Designing a minibinder for a GspF domain protein

The target is a type II secretion system protein GspF domain-containing protein from Planctomycetales.

Target sequence: MPEFQYTARELTGREVAGVLTAATQAEAASSLTGRSLFPLSIALAEEEVQQQKYAGRKVKVRLLATFFSQLADLLRSGVPLLRSLDLLDRQTKVGSLKLVLADVRDRVADGTPLATALGQHPGSSTT

Starting binder sequence: HHRPSPEELMDIAERKAGRAALSIGRRVDRVLERGDYREGMLRVAEQATADARETDRIVDEAEAQ

Structure prediction before any mutation:
């Protein structure tokens, strides 16, 4: 039987989240209602996790390529490495990439070569 | 009939991106040491673009399956 990931509201107004097993989404919704929970969202747990996993991996890989192209452009224009990293960090909205960039910038500021600092975060998707 | 699965393709893409990041980092470090900014950083940008295209191709193949 498939598992469904859900969010729902208790009668107290508290929002809760969890996973339940049901044959269909409609059955999952009825199960929550039978528990006095007001369903806010219900989705197949396996399918949603797989979609988010692939989308996140694609985004990280594409953003890394864009980051290095932008870095090269700044350095080619004469902007110092540390300032270039600072500018790119300020432009980055993706939280996991932003944390990696901030750490790399800090290490480069301490005199660590860029390649060594990047080696601290191989494939950042694994942690 | 050895066709990589979507999961295998994503593993390949992630490993290639990681190796590319380190290779680009080493090239940037060498350019900064030598001061060859114009030509050196042009080659960094060319490498980054090529690596991104290859990685995007692998990711698109995984998604298509």
């Amino acid at each position: 039987m498939p598992e469904f990931q859900y969010t729902a509201r208790e009668l107290t107004g508290r929002e809760v989240a969890g996973v339940l097993t049901a044959a269909t989404q409609a059955e999952a919704a009825s199960s929550l209602t039978g528990r006095s929970l007001f369903p806010l969202s219900i989705a197949l747990a396996e399918e949603e996790v797989q979609q988010q996993k692939y989308a996140g991996r694609k985004v990280k890989v594409r953003l890394l390529a864009t980051f290095f192209s932008q870095l090269a452009d700044l350095l080619r224009s004469g902007v110092p490495l540390l300032r270039s990293l600072d500018l790119l960090d300020r432009q980055t909205k993706v939280g996991s990439l932003k944390l990696v960039l901030a750490d790399v910038r800090d290490r480069v500021a301490d005199g660590t070569p860029l390649a060594t600092a990047l080696g601290q975060h191989p494939g950042s998707s694994t942690t | 009939h050895h066709r990589p699965s979507p999961e295998e393709l994503m593993d390949i893409a992630e490993r290639k991106a990681g190796r590319a990041a380190l290779s680009i980092g080493r090239r940037v470090d060498r350019v900064l040491e030598r001061g060859d900014y114009r030509e050196g950083m042009l080659r960094v940008a060319e490498q980054a673009t090529a690596d991104a295209r290859e990685t995007d191709r692998i990711v698109d193949e995984a998604e298509a399956q």

Binding has not been measured; every structure and effect described here is a computed prediction.

What happens when E14N, L22Q, D29S and A52N enter the binder together?

Prediction: The variant ranks lower than the starting design, our first baseline. In the original first helix, Glu14 forms a salt bridge with target Arg57, Leu22 rests on target Leu118, and Asp29 hydrogen-bonds to the backbone of target Leu114 and Ala115. Second-helix Ala52 meets target Ala65. Losing charges and nonpolar surface could both matter, but the variant cannot be placed reliably, and no single swap can be blamed.

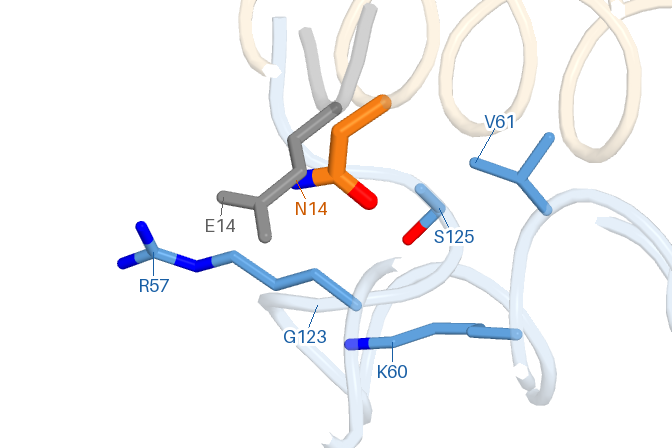
E14N is shown near target Arg57 and Val61, with the old side chain gray, the new one orange and target residues blue. Here and below, any dashes link polar atoms that lie close in one sampled model; the text counts only contacts that most of the models share.

How does I24E fare in the first helix?

Prediction: The swap is predicted to be harmless. Binder Ile24 lies against target Phe68, and Glu24 does too. Glutamate has a short hydrocarbon stretch below its charged tip, which may be enough to cover the ring. The baseline keeps isoleucine.

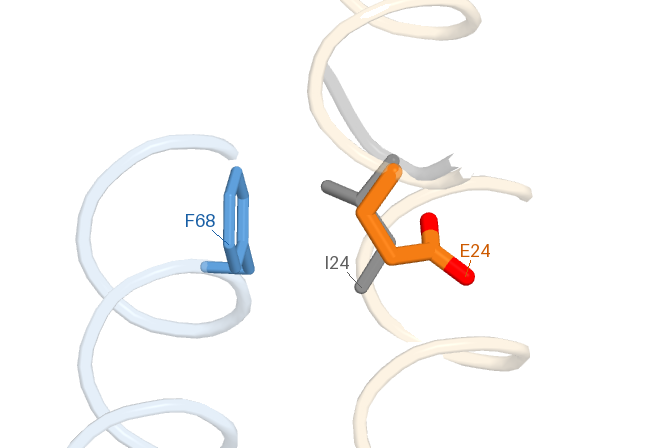
I24E is shown beside target Phe68.

What does D29E do on its own?

Prediction: The ranking is about the same, and the baseline stands. Binder Asp29 nestles against target Pro113 and Leu114 and bonds to the backbone of Leu114 and Ala115, where a helix begins. Exposed backbone NH groups at a helix start generally suit a carboxylate. The longer Glu29 keeps only the Leu114 bond, but new contacts elsewhere, such as binder Val28 with target Leu81, may compensate.

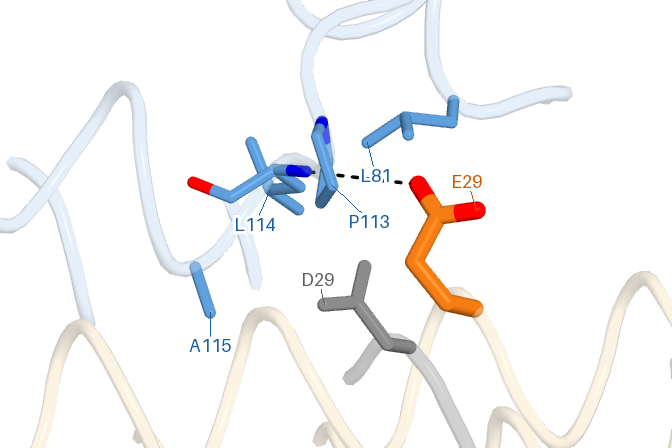
D29E is shown with target Pro113, Leu114 and Ala115.

What comes of L42V in the second helix?

Prediction: Predicted affinity is essentially unchanged. Binder Leu42 only grazes target Arg76, whereas the shorter Val42 settles against it. The closer contact brings no clear benefit, so leucine stays.

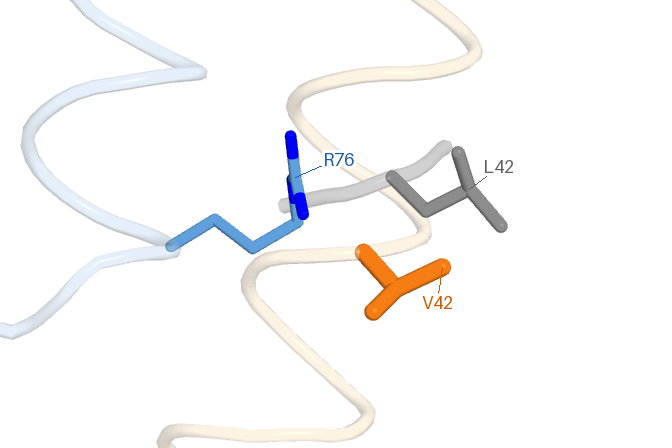
L42V is shown next to target Arg76.

What about E46S, a turn farther along that helix?

Prediction: This variant ranks higher and becomes the baseline. Binder Glu46 has no lasting contact with the target, and Ser46 just brushes target Arg76. Elsewhere, binder Ala20, Val28 and Leu42 gain contacts with target Phe68, Leu81 and Arg76, respectively, while binder Val44 leaves target Ala72. The benefit may be indirect, though similar shifts accompany D29E without a gain, so the contacts do not fully explain it.

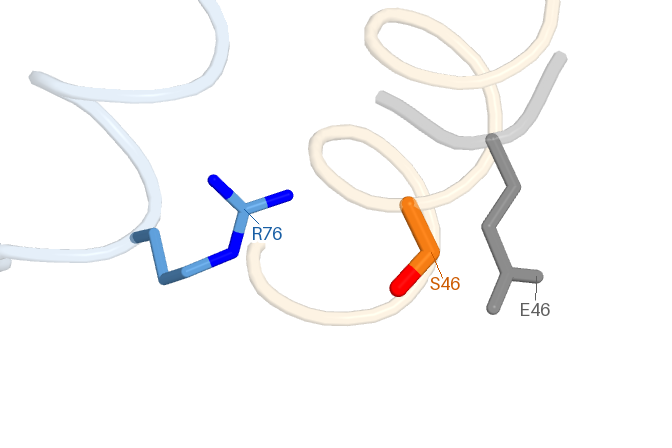
E46S is shown near target Arg76.

How does the complex respond to D29F with D60Y?

Prediction: The pair is predicted to destabilize it greatly and is discarded. Phenylalanine cannot make the hydrogen bonds that binder Asp29 forms with the target backbone. Tyrosine lacks the charge that pairs Asp60, late in the second helix, with target Arg62. No dependable binding arrangement emerges, and the two effects cannot be separated here.

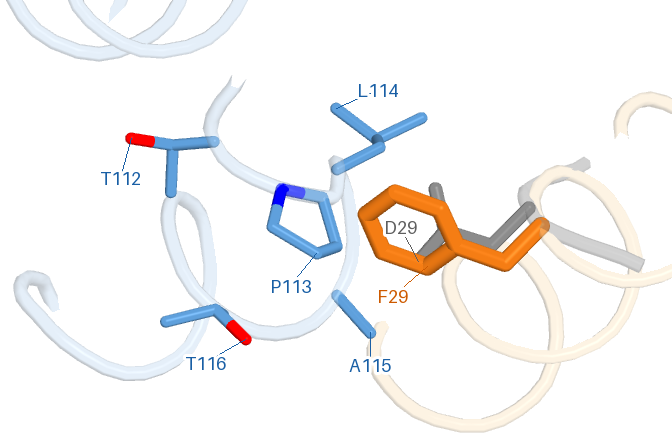
D29F, with the variant laid onto the earlier design's pose, is shown near target Pro113, Leu114 and Ala115.

What follows from combining E7R, D29E, A45Y and V59Y?

Prediction: The variant ranks far lower and is dropped. In the baseline, first-helix Glu7 skims target Tyr54 and Arg57. In the second helix, Ala45 fits against target Ala72 and Arg76, its backbone hydrogen-bonding to Arg76, and Val59 meets target Val61 and Arg62. Since D29E alone was tolerated earlier, crowding by the tyrosines or repulsion between arginines is plausible, but the variant's position is too uncertain to tell.

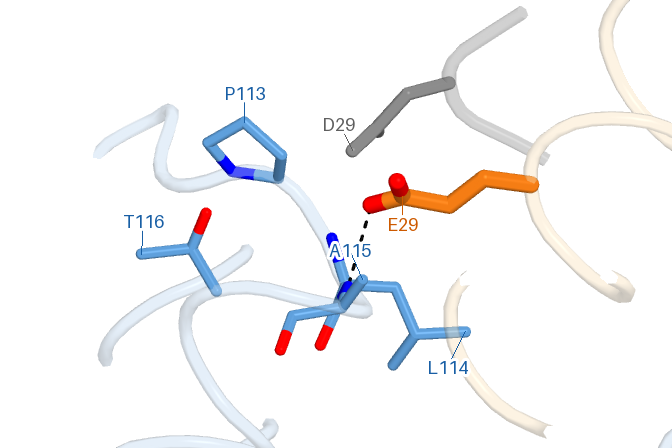
D29E is shown with target Pro113, Leu114, Ala115 and Thr116.

What is the effect of M10A, early in the first helix?

Prediction: Predicted affinity decreases, so methionine stays. Binder Met10 stretches across target Tyr54, Arg57, Lys58 and Val61, while Ala10 reaches only Tyr54. Binder Thr55 picks up a contact with Val61, which apparently does not offset the loss in this baseline. That need not mean only a hydrophobic residue will do.

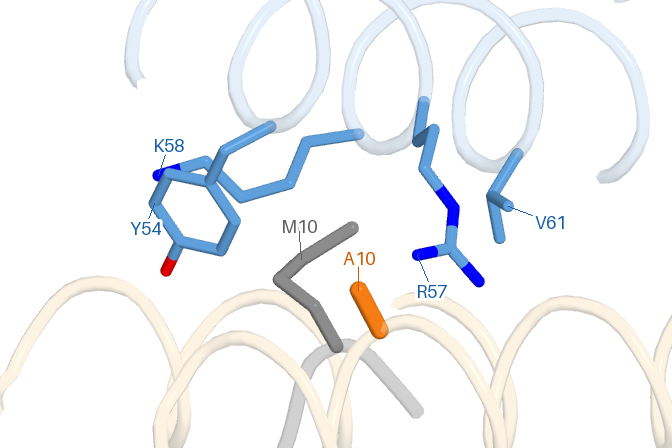
M10A is shown with target Tyr54, Arg57, Lys58 and Val61.

Where do R26Y and A62G leave the design?

Prediction: It ranks about level with the baseline, which is retained. In the first helix, Tyr26 leans on target Ala115 just as Arg26 does, suggesting that the contact needs no charge. Near the binder's end, Gly62 gives up only the faint touch of Ala62 on target Tyr54. Binder Ala52 also gains a contact with target Phe68.

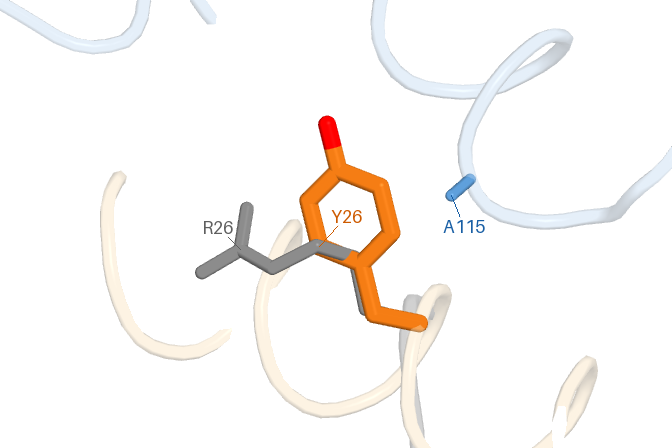
R26Y is shown beside target Ala115.

What if E7W, A20G, D29N and D56G are made at once?

Prediction: The set is predicted to be very harmful and is not kept. It removes the side chain of binder Ala20 from target Phe68, breaks the salt bridge from binder Asp56 to target Arg62, neutralizes binder position 29 and adds bulk near target Tyr54. Glycines also tend to loosen helices, and each binder helix receives one. With no trustworthy model of this complex, the cause stays open.

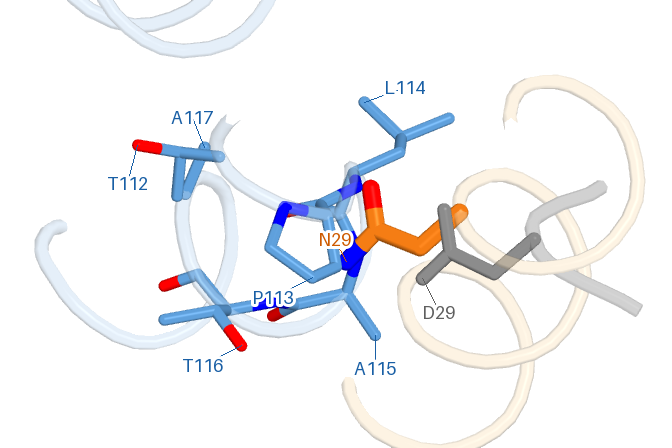
D29N, with the variant laid onto the earlier design's pose, is shown near target Pro113, Leu114 and Ala115.

How does L32I compare, late in the first helix?

Prediction: The swap is predicted to be harmless and is not adopted. Binder Leu32 and Ile32 both just graze target Leu81. Rebranching a nonpolar side chain probably matters little at so light a contact.

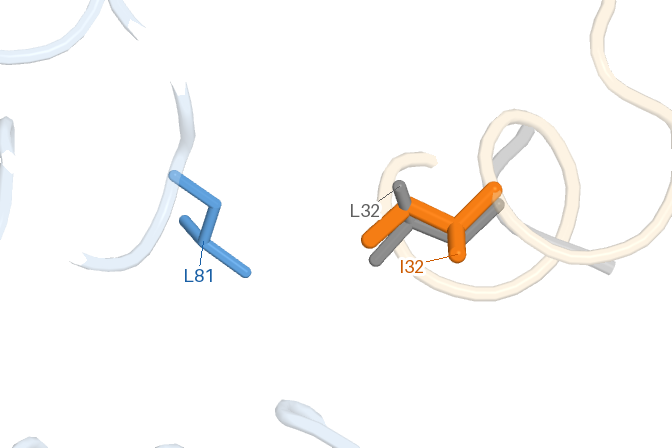
L32I is shown next to target Leu81.

What do E14F, D29E, L42M and A45L do as a group?

Prediction: Predicted affinity decreases sharply, and the baseline holds. Binder Glu14 can no longer pair with target Arg57 once it becomes phenylalanine, and binder positions 42 and 45, both facing target Arg76, change shape. The model finds no reliable placement. This is the second steep drop involving a larger residue at binder position 45, hinting at limited room, though neither variant isolates that swap.

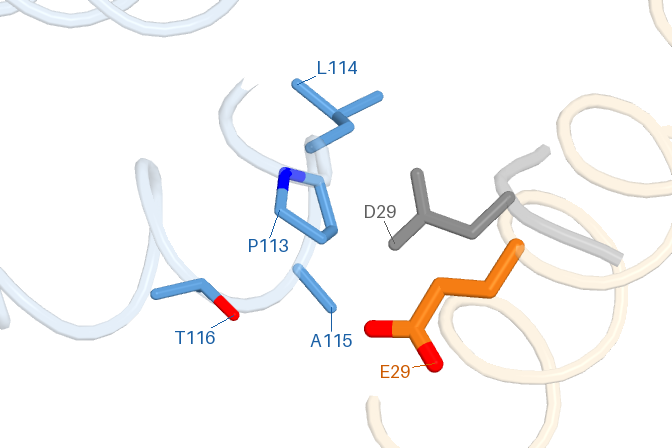
D29E, with the variant laid onto the earlier design's pose, is shown near target Pro113, Leu114 and Ala115.

What happens with the neighboring swaps T55L and D56L?

Prediction: The pair is predicted to stabilize the complex greatly, giving a new baseline. In the binder's second helix, Thr55 touches target Ala65 and Asp56 forms a salt bridge with target Arg62. Leu55 now spans target Val61, Ala65 and Phe68, while Leu56 lies along Arg62 and Ala65. Covering this largely nonpolar helix face probably outweighs the lost salt bridge and some lost contacts nearby. The credit belongs to the pair, since neither swap is tried alone.

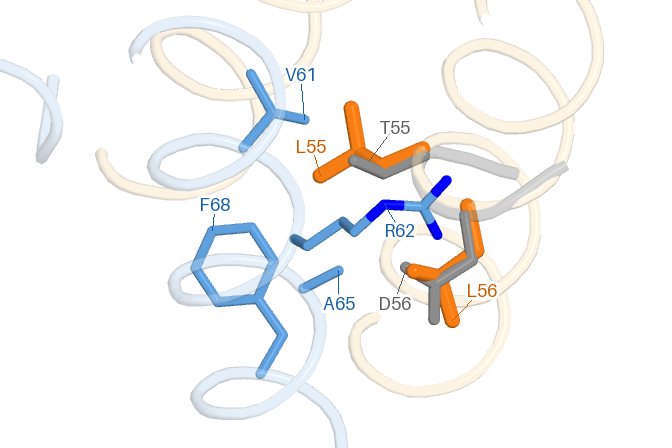
T55L and D56L are shown with target Val61, Arg62, Ala65 and Phe68.

How does M10E fare in this baseline?

Prediction: The ranking hardly moves, and methionine is kept. Glu10 holds none of the contacts that binder Met10 makes with target Tyr54, Arg57, Lys58 and Val61. Binder Asp11 and Glu14 lose their salt bridges to Arg57, but Glu14 now pairs with Lys58 and touches Val61. That rearrangement, or the new leucines, may explain the contrast with M10A. Methionine does not appear essential here.

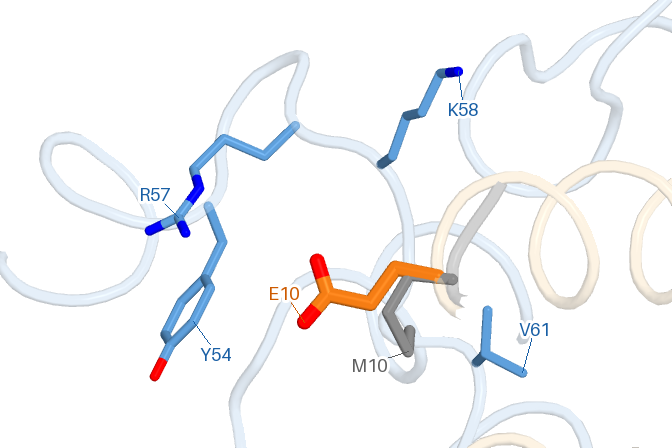
M10E is shown with target Tyr54, Arg57, Lys58 and Val61.

What does S5T do in the binder's opening loop?

Prediction: It is predicted to be harmless, and the baseline is unchanged. Neither Ser5 nor Thr5 has a steady contact with the target, so the extra methyl group probably has nothing to engage.

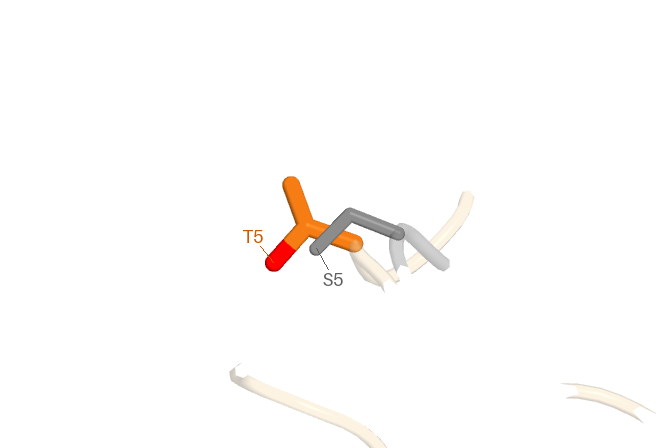
S5T is shown with no target residue close enough to be drawn.

What results from I24T, A52S, L56Y and A62L together?

Prediction: Predicted affinity stays about the same, so none is carried forward. Binder Thr24 loses isoleucine's contact with target Phe68 and only brushes target Leu71. Binder Ser52 keeps alanine's contacts with target Ala65 and Ser69 and adds a hydrogen bond to the Ala65 backbone. Binder Tyr56 leaves target Arg62, stays on Ala65 and bonds to target Thr66, while binder Leu62 reaches target Lys58. The gains and losses may cancel; new hydrogen bonds often bring little because they replace bonds to water.

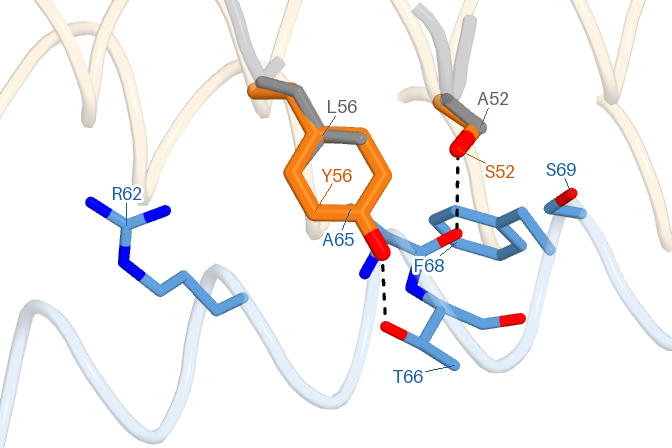
A52S and L56Y are shown with target Arg62, Ala65, Thr66 and Ser69.

How does the combination R26H, L42P, D60Y and E63I rank?

Prediction: It ranks roughly even with the baseline, which stays. Binder His26 keeps the contact with target Ala115, and binder Pro42 loses the one with target Arg76. Binder Asp60 and Glu63 both give up salt bridges to target Arg62: Tyr60 only skims it, and Ile63 rests on target Lys58. These charge pairs seem dispensable here, which also points toward D29F in the earlier drop involving D60Y, although the baseline has since changed.

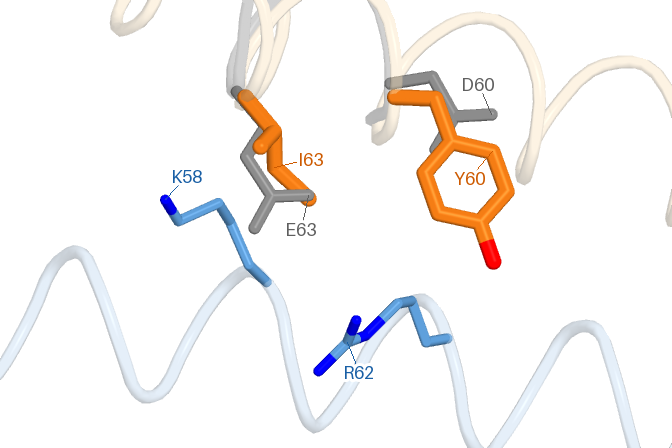
E63I and D60Y are shown with target Lys58 and Arg62.

What is the outcome of E7A?

Prediction: The swap is predicted to be harmless and is left out. Binder Glu7 makes only glancing contact with target Arg57, and Ala7 lightly touches it and target Tyr54. With no salt bridge to lose, the charge seems to contribute little.

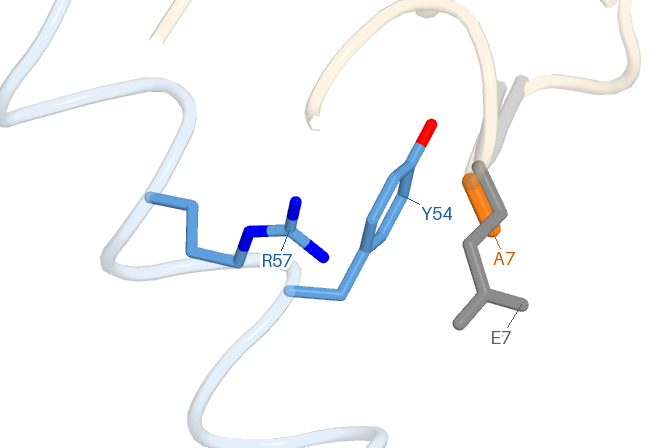
E7A is shown near target Tyr54 and Arg57.

What happens when S5T, R34N, L42R and D51Y are combined?

Prediction: The variant ranks higher, and all four swaps are kept. Binder loop positions 5 and 34 stay clear of the target. In the second helix, Arg42 loses leucine's contact with target Arg76, and Tyr51 grazes target Phe68 as Asp51 does. Binder Arg26 also leaves target Ala115. The new contacts come from the unchanged binder Tyr37, which hydrogen-bonds to the backbone of target Val79 and Leu81. An indirect repositioning may underlie the gain, but no single swap can be credited.

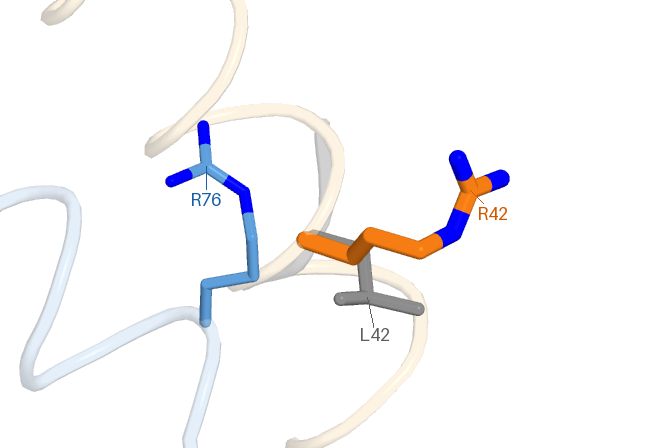
L42R is shown near target Arg76.

The best design overall carries S5T, R34N, L42R, E46S, D51Y, T55L and D56L. It ranks far higher than the start, and its interface is predicted with confidence.

Final binder sequence: HHRPTPEELMDIAERKAGRAALSIGRRVDRVLENGDYREGMRRVASQATAYARELLRIVDEAEAQ

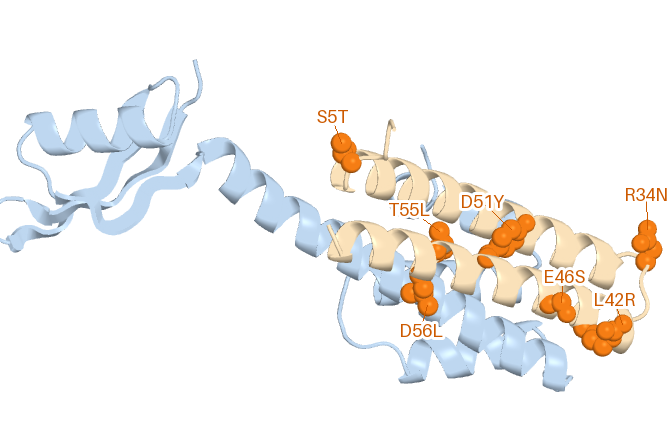
The whole final complex is shown with the target pale blue, the binder pale orange and side chains that differ from the start as orange spheres.

What does this target want from a binder?

The predictions most clearly favor nonpolar cover over target Val61, Ala65 and Phe68, supplied by binder Leu55 and Leu56 together. Binder Ala20, Ala21, Ile24, Ala52 and Val59 extend that cover, while Leu22, Val28 and Met41 meet target Leu118, Leu114 and Leu75, respectively. Small residues appear to suit the target's Ala72 and Arg76 region: alanine at binder position 45 and serine at 46.

Among polar contacts, the predictions favor an acidic residue at binder position 29, facing the backbone of target Leu114, and the best design adds bonds from binder Tyr37 to the target backbone and from Thr49 to target Arg76. Binder Asp11, Glu14, Asp60 and Glu63 pair with target Arg57 or Arg62, but some variants lose these salt bridges at little predicted cost. Binder positions 5, 7, 26, 32 and 42 show tolerance for change.

The predictions argue against alanine at binder position 10, although glutamate is tolerated in a later baseline. They also suggest avoiding bulk at position 45 and loss of the acid at 29, two cautions that rest only on variants with several swaps.